# Tuning a nanobody against a Microvirga anti-sigma factor antagonist

We start with a nanobody (VHH) seated on a mostly helical patch of an anti-sigma factor antagonist from Microvirga. All structures and mutation effects here are computed, not measured by experiment.

Target sequence: MKIALEALDGDAAVLRLDGRLDAAAAPKVQKSLEEALAQGRAHIAVDLDQVSFIDSTGLGTLVSGLKASRRAEGNLRLVAPGAQVRKLLRLTTLDRVFTVSETLEGA

Starting nanobody: QVQLVESGGGLVQAGGSLRLSCAASGFTLSRYLVAWFRRAPGKEREFVAAILWIAGFTFYTDSVKGRFTISRDHAKNTVSLQMNSLRPEDTAVYYCAASSGIGFSVPLYSYWGQGTRVTVSA

Predicted starting complex, target first:
């Protein structure tokens, strides 16, 4: 998993993920989300365009990040999830919990 | 050796409460979607509740929402199901299960306990 955290204007950041969002990747992703929040970046976009696979640990990391962003009075949104990720979000009804967009600019 | 062991089942009158527990040994539950399923007499196993351990995020089938609460204990490596306002239709063998995948269907779950019986009398 390749991970890049980029600050955006205001209190926003984008977390770009490339690879498998699984149990092996989850600690690094969690740390990057925590770093963004510690920098005051309460509005986080997680770019899933290059994410090929997600398991329960990976999904749990995204939900935990959402909860943390909301506690910081922001939000966590998902950008460009692939078809497999979208199917899993619908299956779990988490597509009603997350804000999902096709582009970083918000739809 | 990987095991899930349920406990806390028994006989209770309608309107009563029970607390089920599921203890894991040989692995930690933190990497899993942990679920309770149940099988009523003459029926197939059905999903009851689940917790996405790392986030503490919970899921419930409609018939138990507001009555059942799933929770986790990191220190004990256990999942619990608090069952309140029990009804005769809640009578079943309750199973604890764990999956690294995402979903609520039986085939997704690789680890299963042997079950604990819950009987709710009218």
């Amino acid at each position: 998993m390749k991970i890049a955290l980029e600050a955006l204007d205001g209190d926003a950041a984008v977390l770009r993920l490339d690879g498998r969002l699984d149990a092996a990747a989850a600690p690094k992703v969690q740390k990057s989300l925590e770093e963004a929040l510690a920098q005051g970046r309460a509005h986080i976009a997680v770019d899933l365009d290059q994410v090929s696979f997600i398991d329960s640990t990976g999904l749990g990391t995204l939900v935990s990040g959402l909860k943390a962003s909301r506690r910081a009075e922001g939000n966590l949104r998902l950008v460009a999830p692939g078809a497999q990720v979208r199917k899993l979000l619908r299956l779990t009804t988490l597509d009603r919990v997350f804000t999902v967009s096709e582009t970083l600019e918000g739809a | 050796q990987v095991q899930l062991v349920e406990s806390g089942g028994g006989l209770v009158q309608a309107g009563g409460s029970l607390r089920l527990s599921c203890a894991a040994s040989g692995f930690t539950l933190s990497r899993y979607l942990v679920a309770w399923f149940r099988r009523a007499p003459g029926k197939e196993r059905e999903f009851v509740a689940a917790i996405l351990w790392i986030a503490g995020f919970t899921f419930y089938t409609d018939s138990v929402k507001g009555r059942f609460t799933i929770s986790r204990d990191h220190a004990k490596n256990t999942v619990s199901l608090q069952m309140n306002s029990l009804r005769p239709e809640d009578t079943a063998v309750y199973y604890c299960a764990a999956s690294s995948g995402i979903g609520f269907s039986v085939p997704l779950y690789s680890y299963w306990g042997q079950g604990t019986r819950v009987t709710v009398s009218a």

Numbering runs sequentially along each chain, not by an antibody scheme. In CDR1, the backbone of R31 hydrogen-bonds to target S56 and T57. CDR2 spreads L52, I54, A55, F57 and F59 over a surface that includes target G60, V63 and L94. In CDR3, the S100 backbone bonds to target S56, I102 nestles against target L59 and L88, and F104 rests on target T92.

Each step mutates the parent sequence, meaning the best design so far.

## Step 1: G103->L

G103, in CDR3, only grazes target L91. The predicted binding outlook for G103->L is strongly negative. The variant has no reliable pose, perhaps because the loop needs glycine's small size or flexibility. The parent sequence stays.

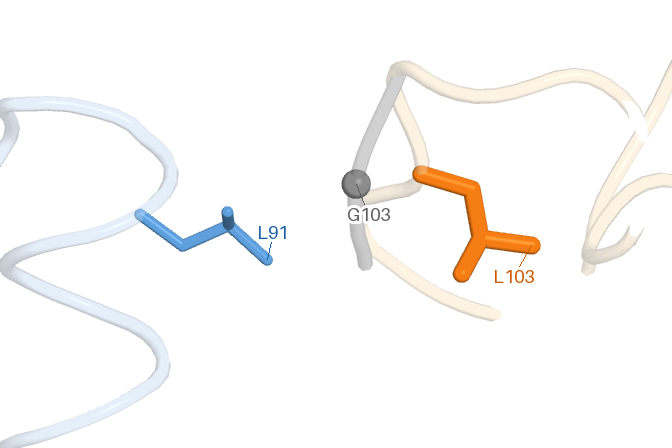
G103->L overlaid on the parent pose near target L91, with the old residue gray, the new one orange and target residues blue. Here and below, any dashes link polar atoms that lie close in one sampled model; the text follows the consensus of the predictions, so the two can differ.

## Step 2: S99->Y and I102->H

In CDR3, S99 brushes target S56, while I102 packs against target I54, D55, S56, L59 and L88. The thing to know about this pair is that it greatly weakens the modelled interaction, leaving no convincing pose. Polar histidine may suit the leucines poorly, or tyrosine may crowd the loop. Neither is kept.

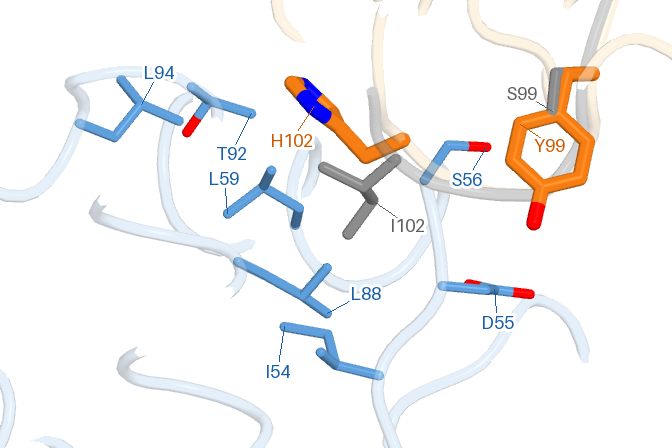
I102->H and S99->Y overlaid on the parent pose, with target residues including S56, L59 and L88.

## Step 3: R31->D

R31 bonds through its backbone to target S56 and T57. Here's the takeaway for R31->D: predicted binding deteriorates sharply, and the mutation is dropped. No dependable pose emerges. Aspartate has the same backbone, so the side chain's length or charge probably matters too.

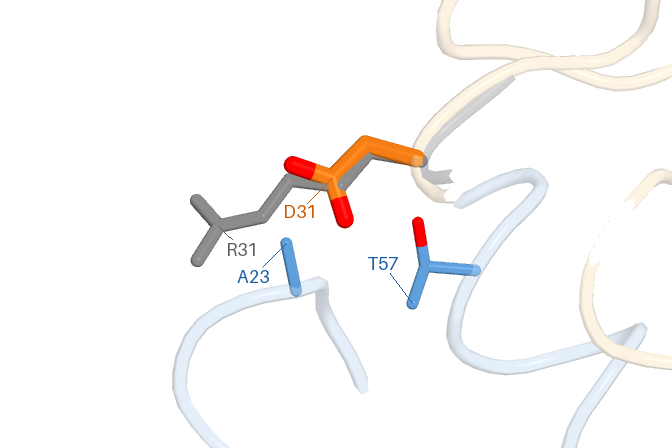
R31->D overlaid on the parent pose beside target A23 and T57.

## Step 4: G101->T

G101, in CDR3, lightly touches target S56. Our model suggests that G101->T severely hinders recognition of the target, with no settled pose. A branched side chain may not fit this part of the loop, and glycine stays.

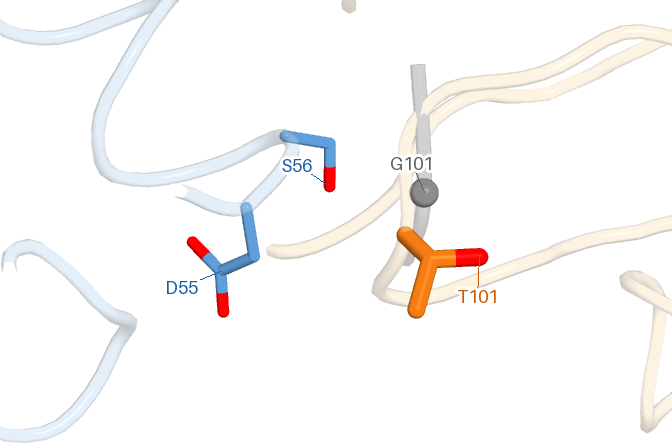
G101->T beside target D55 and S56.

## Step 5: I54->A

The nanobody's I54 lies against target G60. As far as predicted binding goes, I54->A is highly detrimental and is discarded. The variant cannot be placed with confidence. Glycine leaves an open spot on a helix, which alanine may be too short to cover.

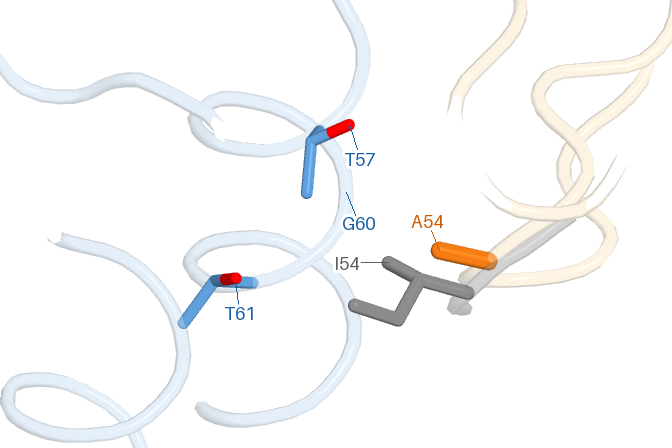
I54->A near target T57, G60 and T61.

## Step 6: R31->K and F104->S

R31 bonds to target S56 and T57, and F104 covers target T92. The computed outlook for this pair is strongly negative, with no trustworthy pose. Losing the aromatic ring could be responsible, as could exchanging arginine for lysine. Both are dropped.

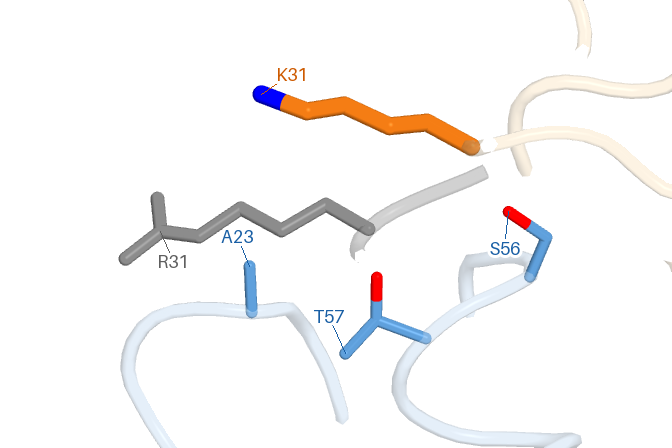
R31->K with target A23, S56 and T57.

## Step 7: I54->N and I102->V

Nanobody I54 covers target G60, and I102 meets the patch around target L59 and L88. The thing to know is that this pair is predicted to weaken the interaction greatly, so it is set aside. No clear pose forms. Polar asparagine may be a poor cover for target G60, though this step cannot separate the two mutations.

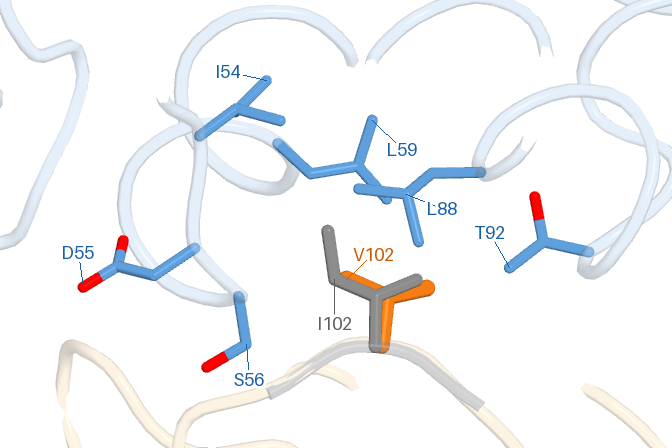
I102->V overlaid on the parent pose, with target residues including I54, L59 and L88.

## Step 8: S99->H

S99 makes only glancing contact with target S56. The takeaway for S99->H is that expected binding deteriorates badly, and serine stays. With no reliable pose to inspect, we can only infer that a ring is too bulky at the base of CDR3.

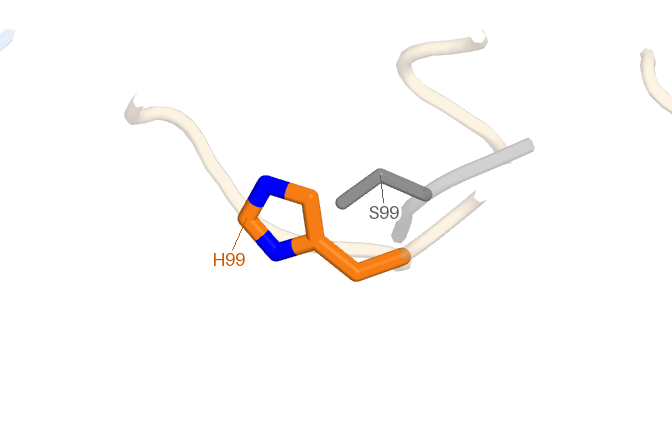
S99->H, with no target residue close enough to draw.

## Step 9: R31->K and G101->R

R31 bonds to target S56 and T57, while G101 skims target S56. Our model suggests that the pair severely hinders recognition, and neither is kept. The pose is again uncertain. Crowding at position 101 would agree with step 4, but lysine may contribute.

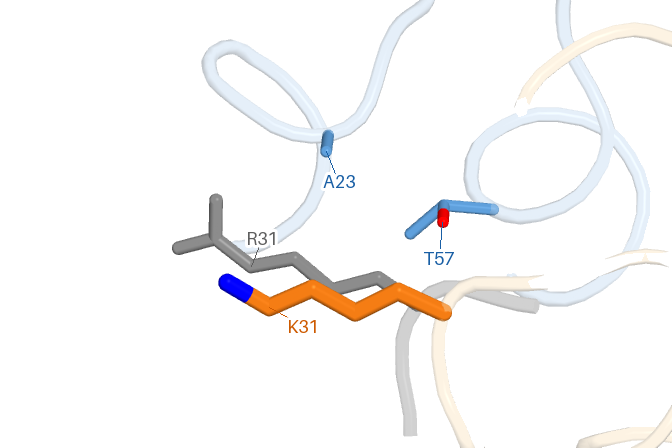
R31->K near target A23 and T57.

## Step 10: L52->D and S99->D

L52 presses on target S56, L59 and G60, and S99 just reaches target S56. For modelled binding, this pair is highly detrimental and is rejected. No credible pose remains, plausibly because burying acidic groups against a largely nonpolar surface is costly.

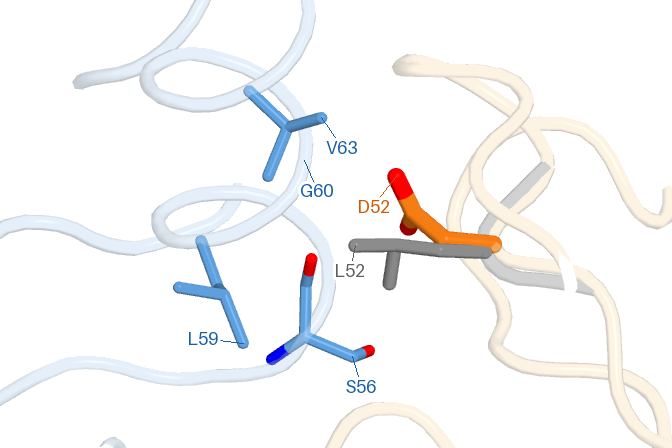
L52->D overlaid on the parent pose with target S56, L59, G60 and V63.

## Step 11: G103->I

G103 sits at the fringe of target L91. The predicted outlook for G103->I is strongly negative, without a dependable pose, so glycine remains. Together with step 1, this suggests that the loop cannot accommodate hydrophobic bulk here.

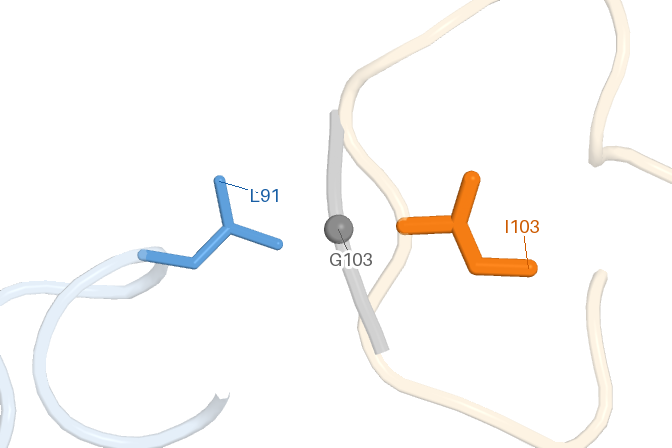
G103->I overlaid on the parent pose beside target L91.

## Step 12: S100->T and I102->V

S100 makes backbone hydrogen bonds with target S56, and I102 contacts target I54, D55, S56, L59 and L88. The thing to know about this pair is that it strengthens the predicted interaction. Both mutations enter the parent sequence.

T100 preserves the backbone bonds, and V102 keeps the same partners except target I54. The contacts do not explain the gain. These conservative changes may help the loop settle, but neither can be credited alone.

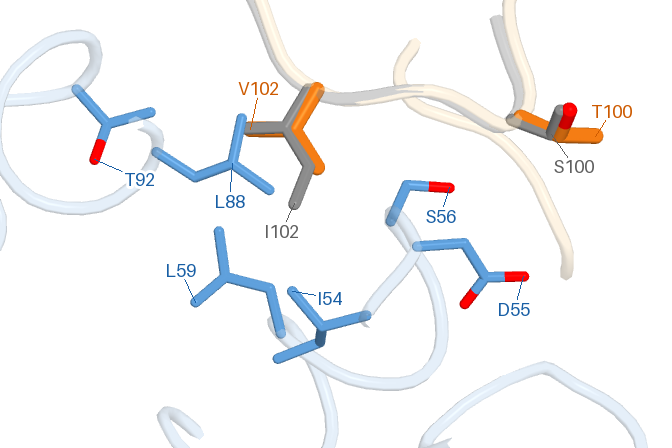
I102->V and S100->T with target residues including D55, S56, L59 and L88.

## Step 13: T100->Q and V106->P

T100 bonds to target S56, while V106, further along CDR3, has no lasting target contact. Here's the takeaway: computed binding holds about steady, and the parent sequence stands.

Q100 retains the bonds, as backbone interactions allow, and P106 also lacks a steady contact. R31 loses its bond to target S56 with little apparent net cost.

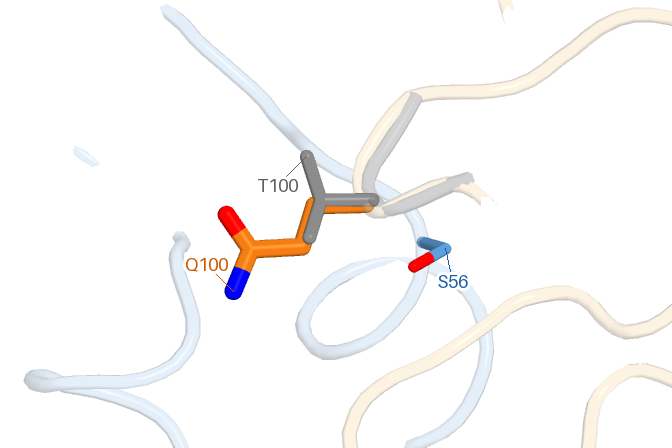
T100->Q beside target S56.

## Step 14: L33->M

L33, in CDR1, grazes target S56. Our model suggests that L33->M hardly affects recognition, so it is not adopted. Methionine makes the same faint contact, and F104 gains packing against target L91, apparently too little to matter.

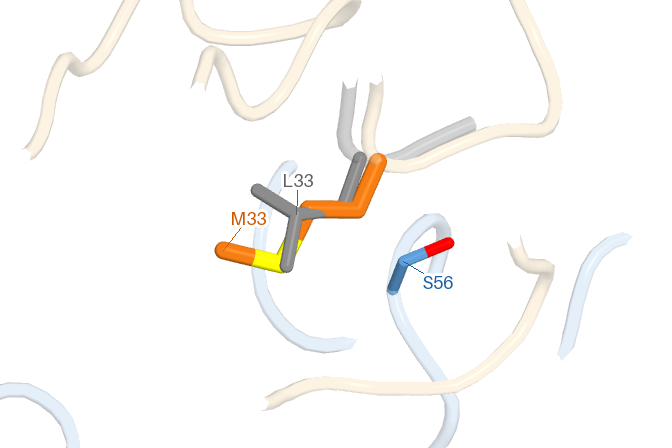
L33->M beside target S56.

## Step 15: I54->H and T100->H

In this parent, nanobody I54 rests on target T57 and G60, and T100 bonds to target S56. As far as predicted binding goes, the pair is detrimental and is dropped.

H100 keeps the backbone bonds, but H54 only skims target Q30, G60, T61 and S64. Looser packing there is a plausible cause, though it is not isolated.

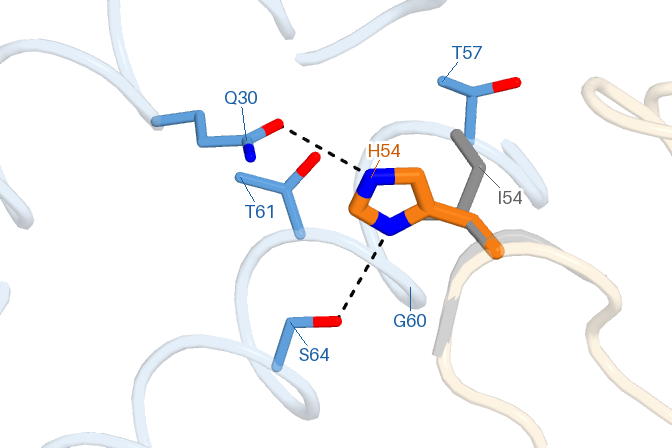
I54->H among target Q30, T57, G60, T61 and S64.

## Step 16: I54->L and T100->Q

Again, nanobody I54 starts against target T57 and G60, with T100 bonded to target S56. The modelled outlook is strongly negative, and the parent sequence is unchanged.

L54 still covers target G60 but loses target T57, while Q100 keeps the backbone bonds. Such a small difference does not explain so large a drop.

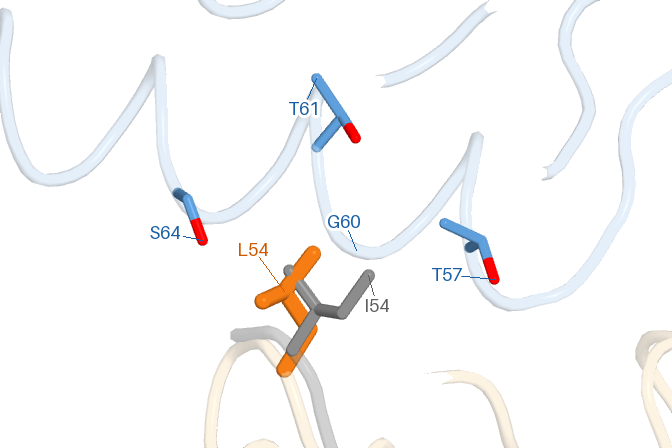
I54->L with target T57, G60, T61 and S64.

## Step 17: T58->P

T58 lies between F57 and F59 in CDR2 and makes no persistent target contact. The thing to know about T58->P is that it strengthens the computed interaction, so it joins the parent sequence.

P58 makes no persistent contact either. Proline restricts the backbone and may hold the flanking rings in a useful position.

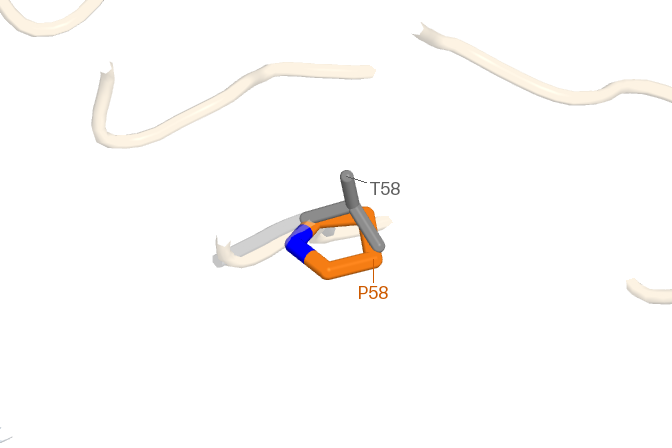
T58->P, with no target residue near enough to show.

## Step 18: L33->V and F104->Q

L33 brushes target S56, and F104 lies on target T92. The takeaway is that predicted binding deteriorates sharply, and both mutations are discarded.

V33 keeps its light touch, and Q104 hydrogen-bonds to the backbone of target L91. F57 trades target V63 for target V97, F59 loses target L94, and V102 loses target D55. Nanobody K65 also approaches the like-charged target R96. The new bond probably cannot repay the disturbed packing, though either mutation could be responsible.

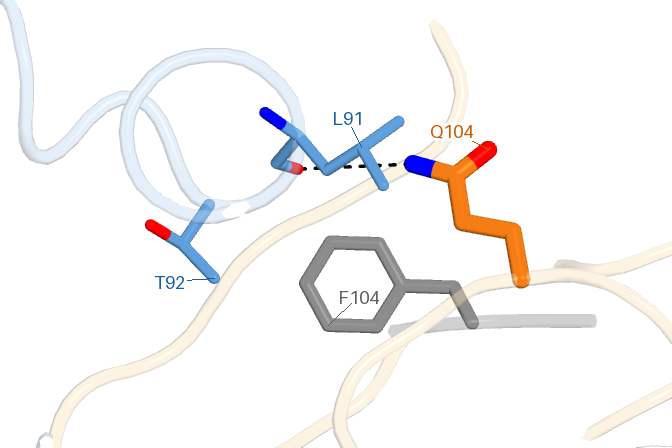
F104->Q with target L91 and T92.

## Step 19: I54->L

Nanobody I54 now packs against target G60 alone. Our model suggests that I54->L leaves recognition about the same, so isoleucine stays.

L54 covers target G60 and T61, suggesting that a similar aliphatic side chain can serve. The loss in step 16 may therefore reflect the pairing with Q100 or the absence of P58.

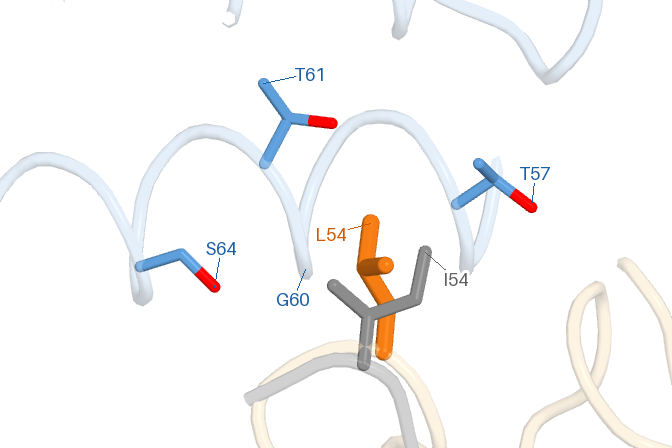
I54->L near target T57, G60, T61 and S64.

## What this target wants from a binder

The best design carries T58->P, S100->T and I102->V. It is predicted to bind far better than the start, with moderate confidence in the modelled interface.

Final nanobody: QVQLVESGGGLVQAGGSLRLSCAASGFTLSRYLVAWFRRAPGKEREFVAAILWIAGFPFYTDSVKGRFTISRDHAKNTVSLQMNSLRPEDTAVYYCAASTGVGFSVPLYSYWGQGTRVTVSA

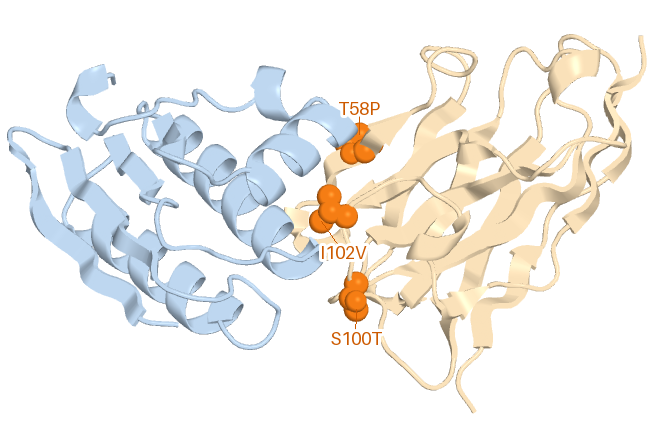
The final complex, with the target pale blue, the nanobody pale orange and side chains that differ from the start as orange spheres.

The predictions favor backbone hydrogen bonds from R31 to target S56 and T57, from T100 to target S56, and from A55 to target K67. Arginine is the preferred residue at 31, where it also packs against target A23 in the final design.

Around those bonds, they favor nonpolar cover: L52 and isoleucine or leucine at 54 over target G60, and V102, alongside T100, against target L59 and L88. The rings of F57, F59 and F104 span target V63, L94 and T92, with proline at 58 perhaps lending indirect support.

They disfavor aspartate at 31, alanine at 54, rings at 99 and larger replacements for G101 or G103. Polar residues at 52, 54, 102 and 104 also look risky, although each appears only in a double mutant.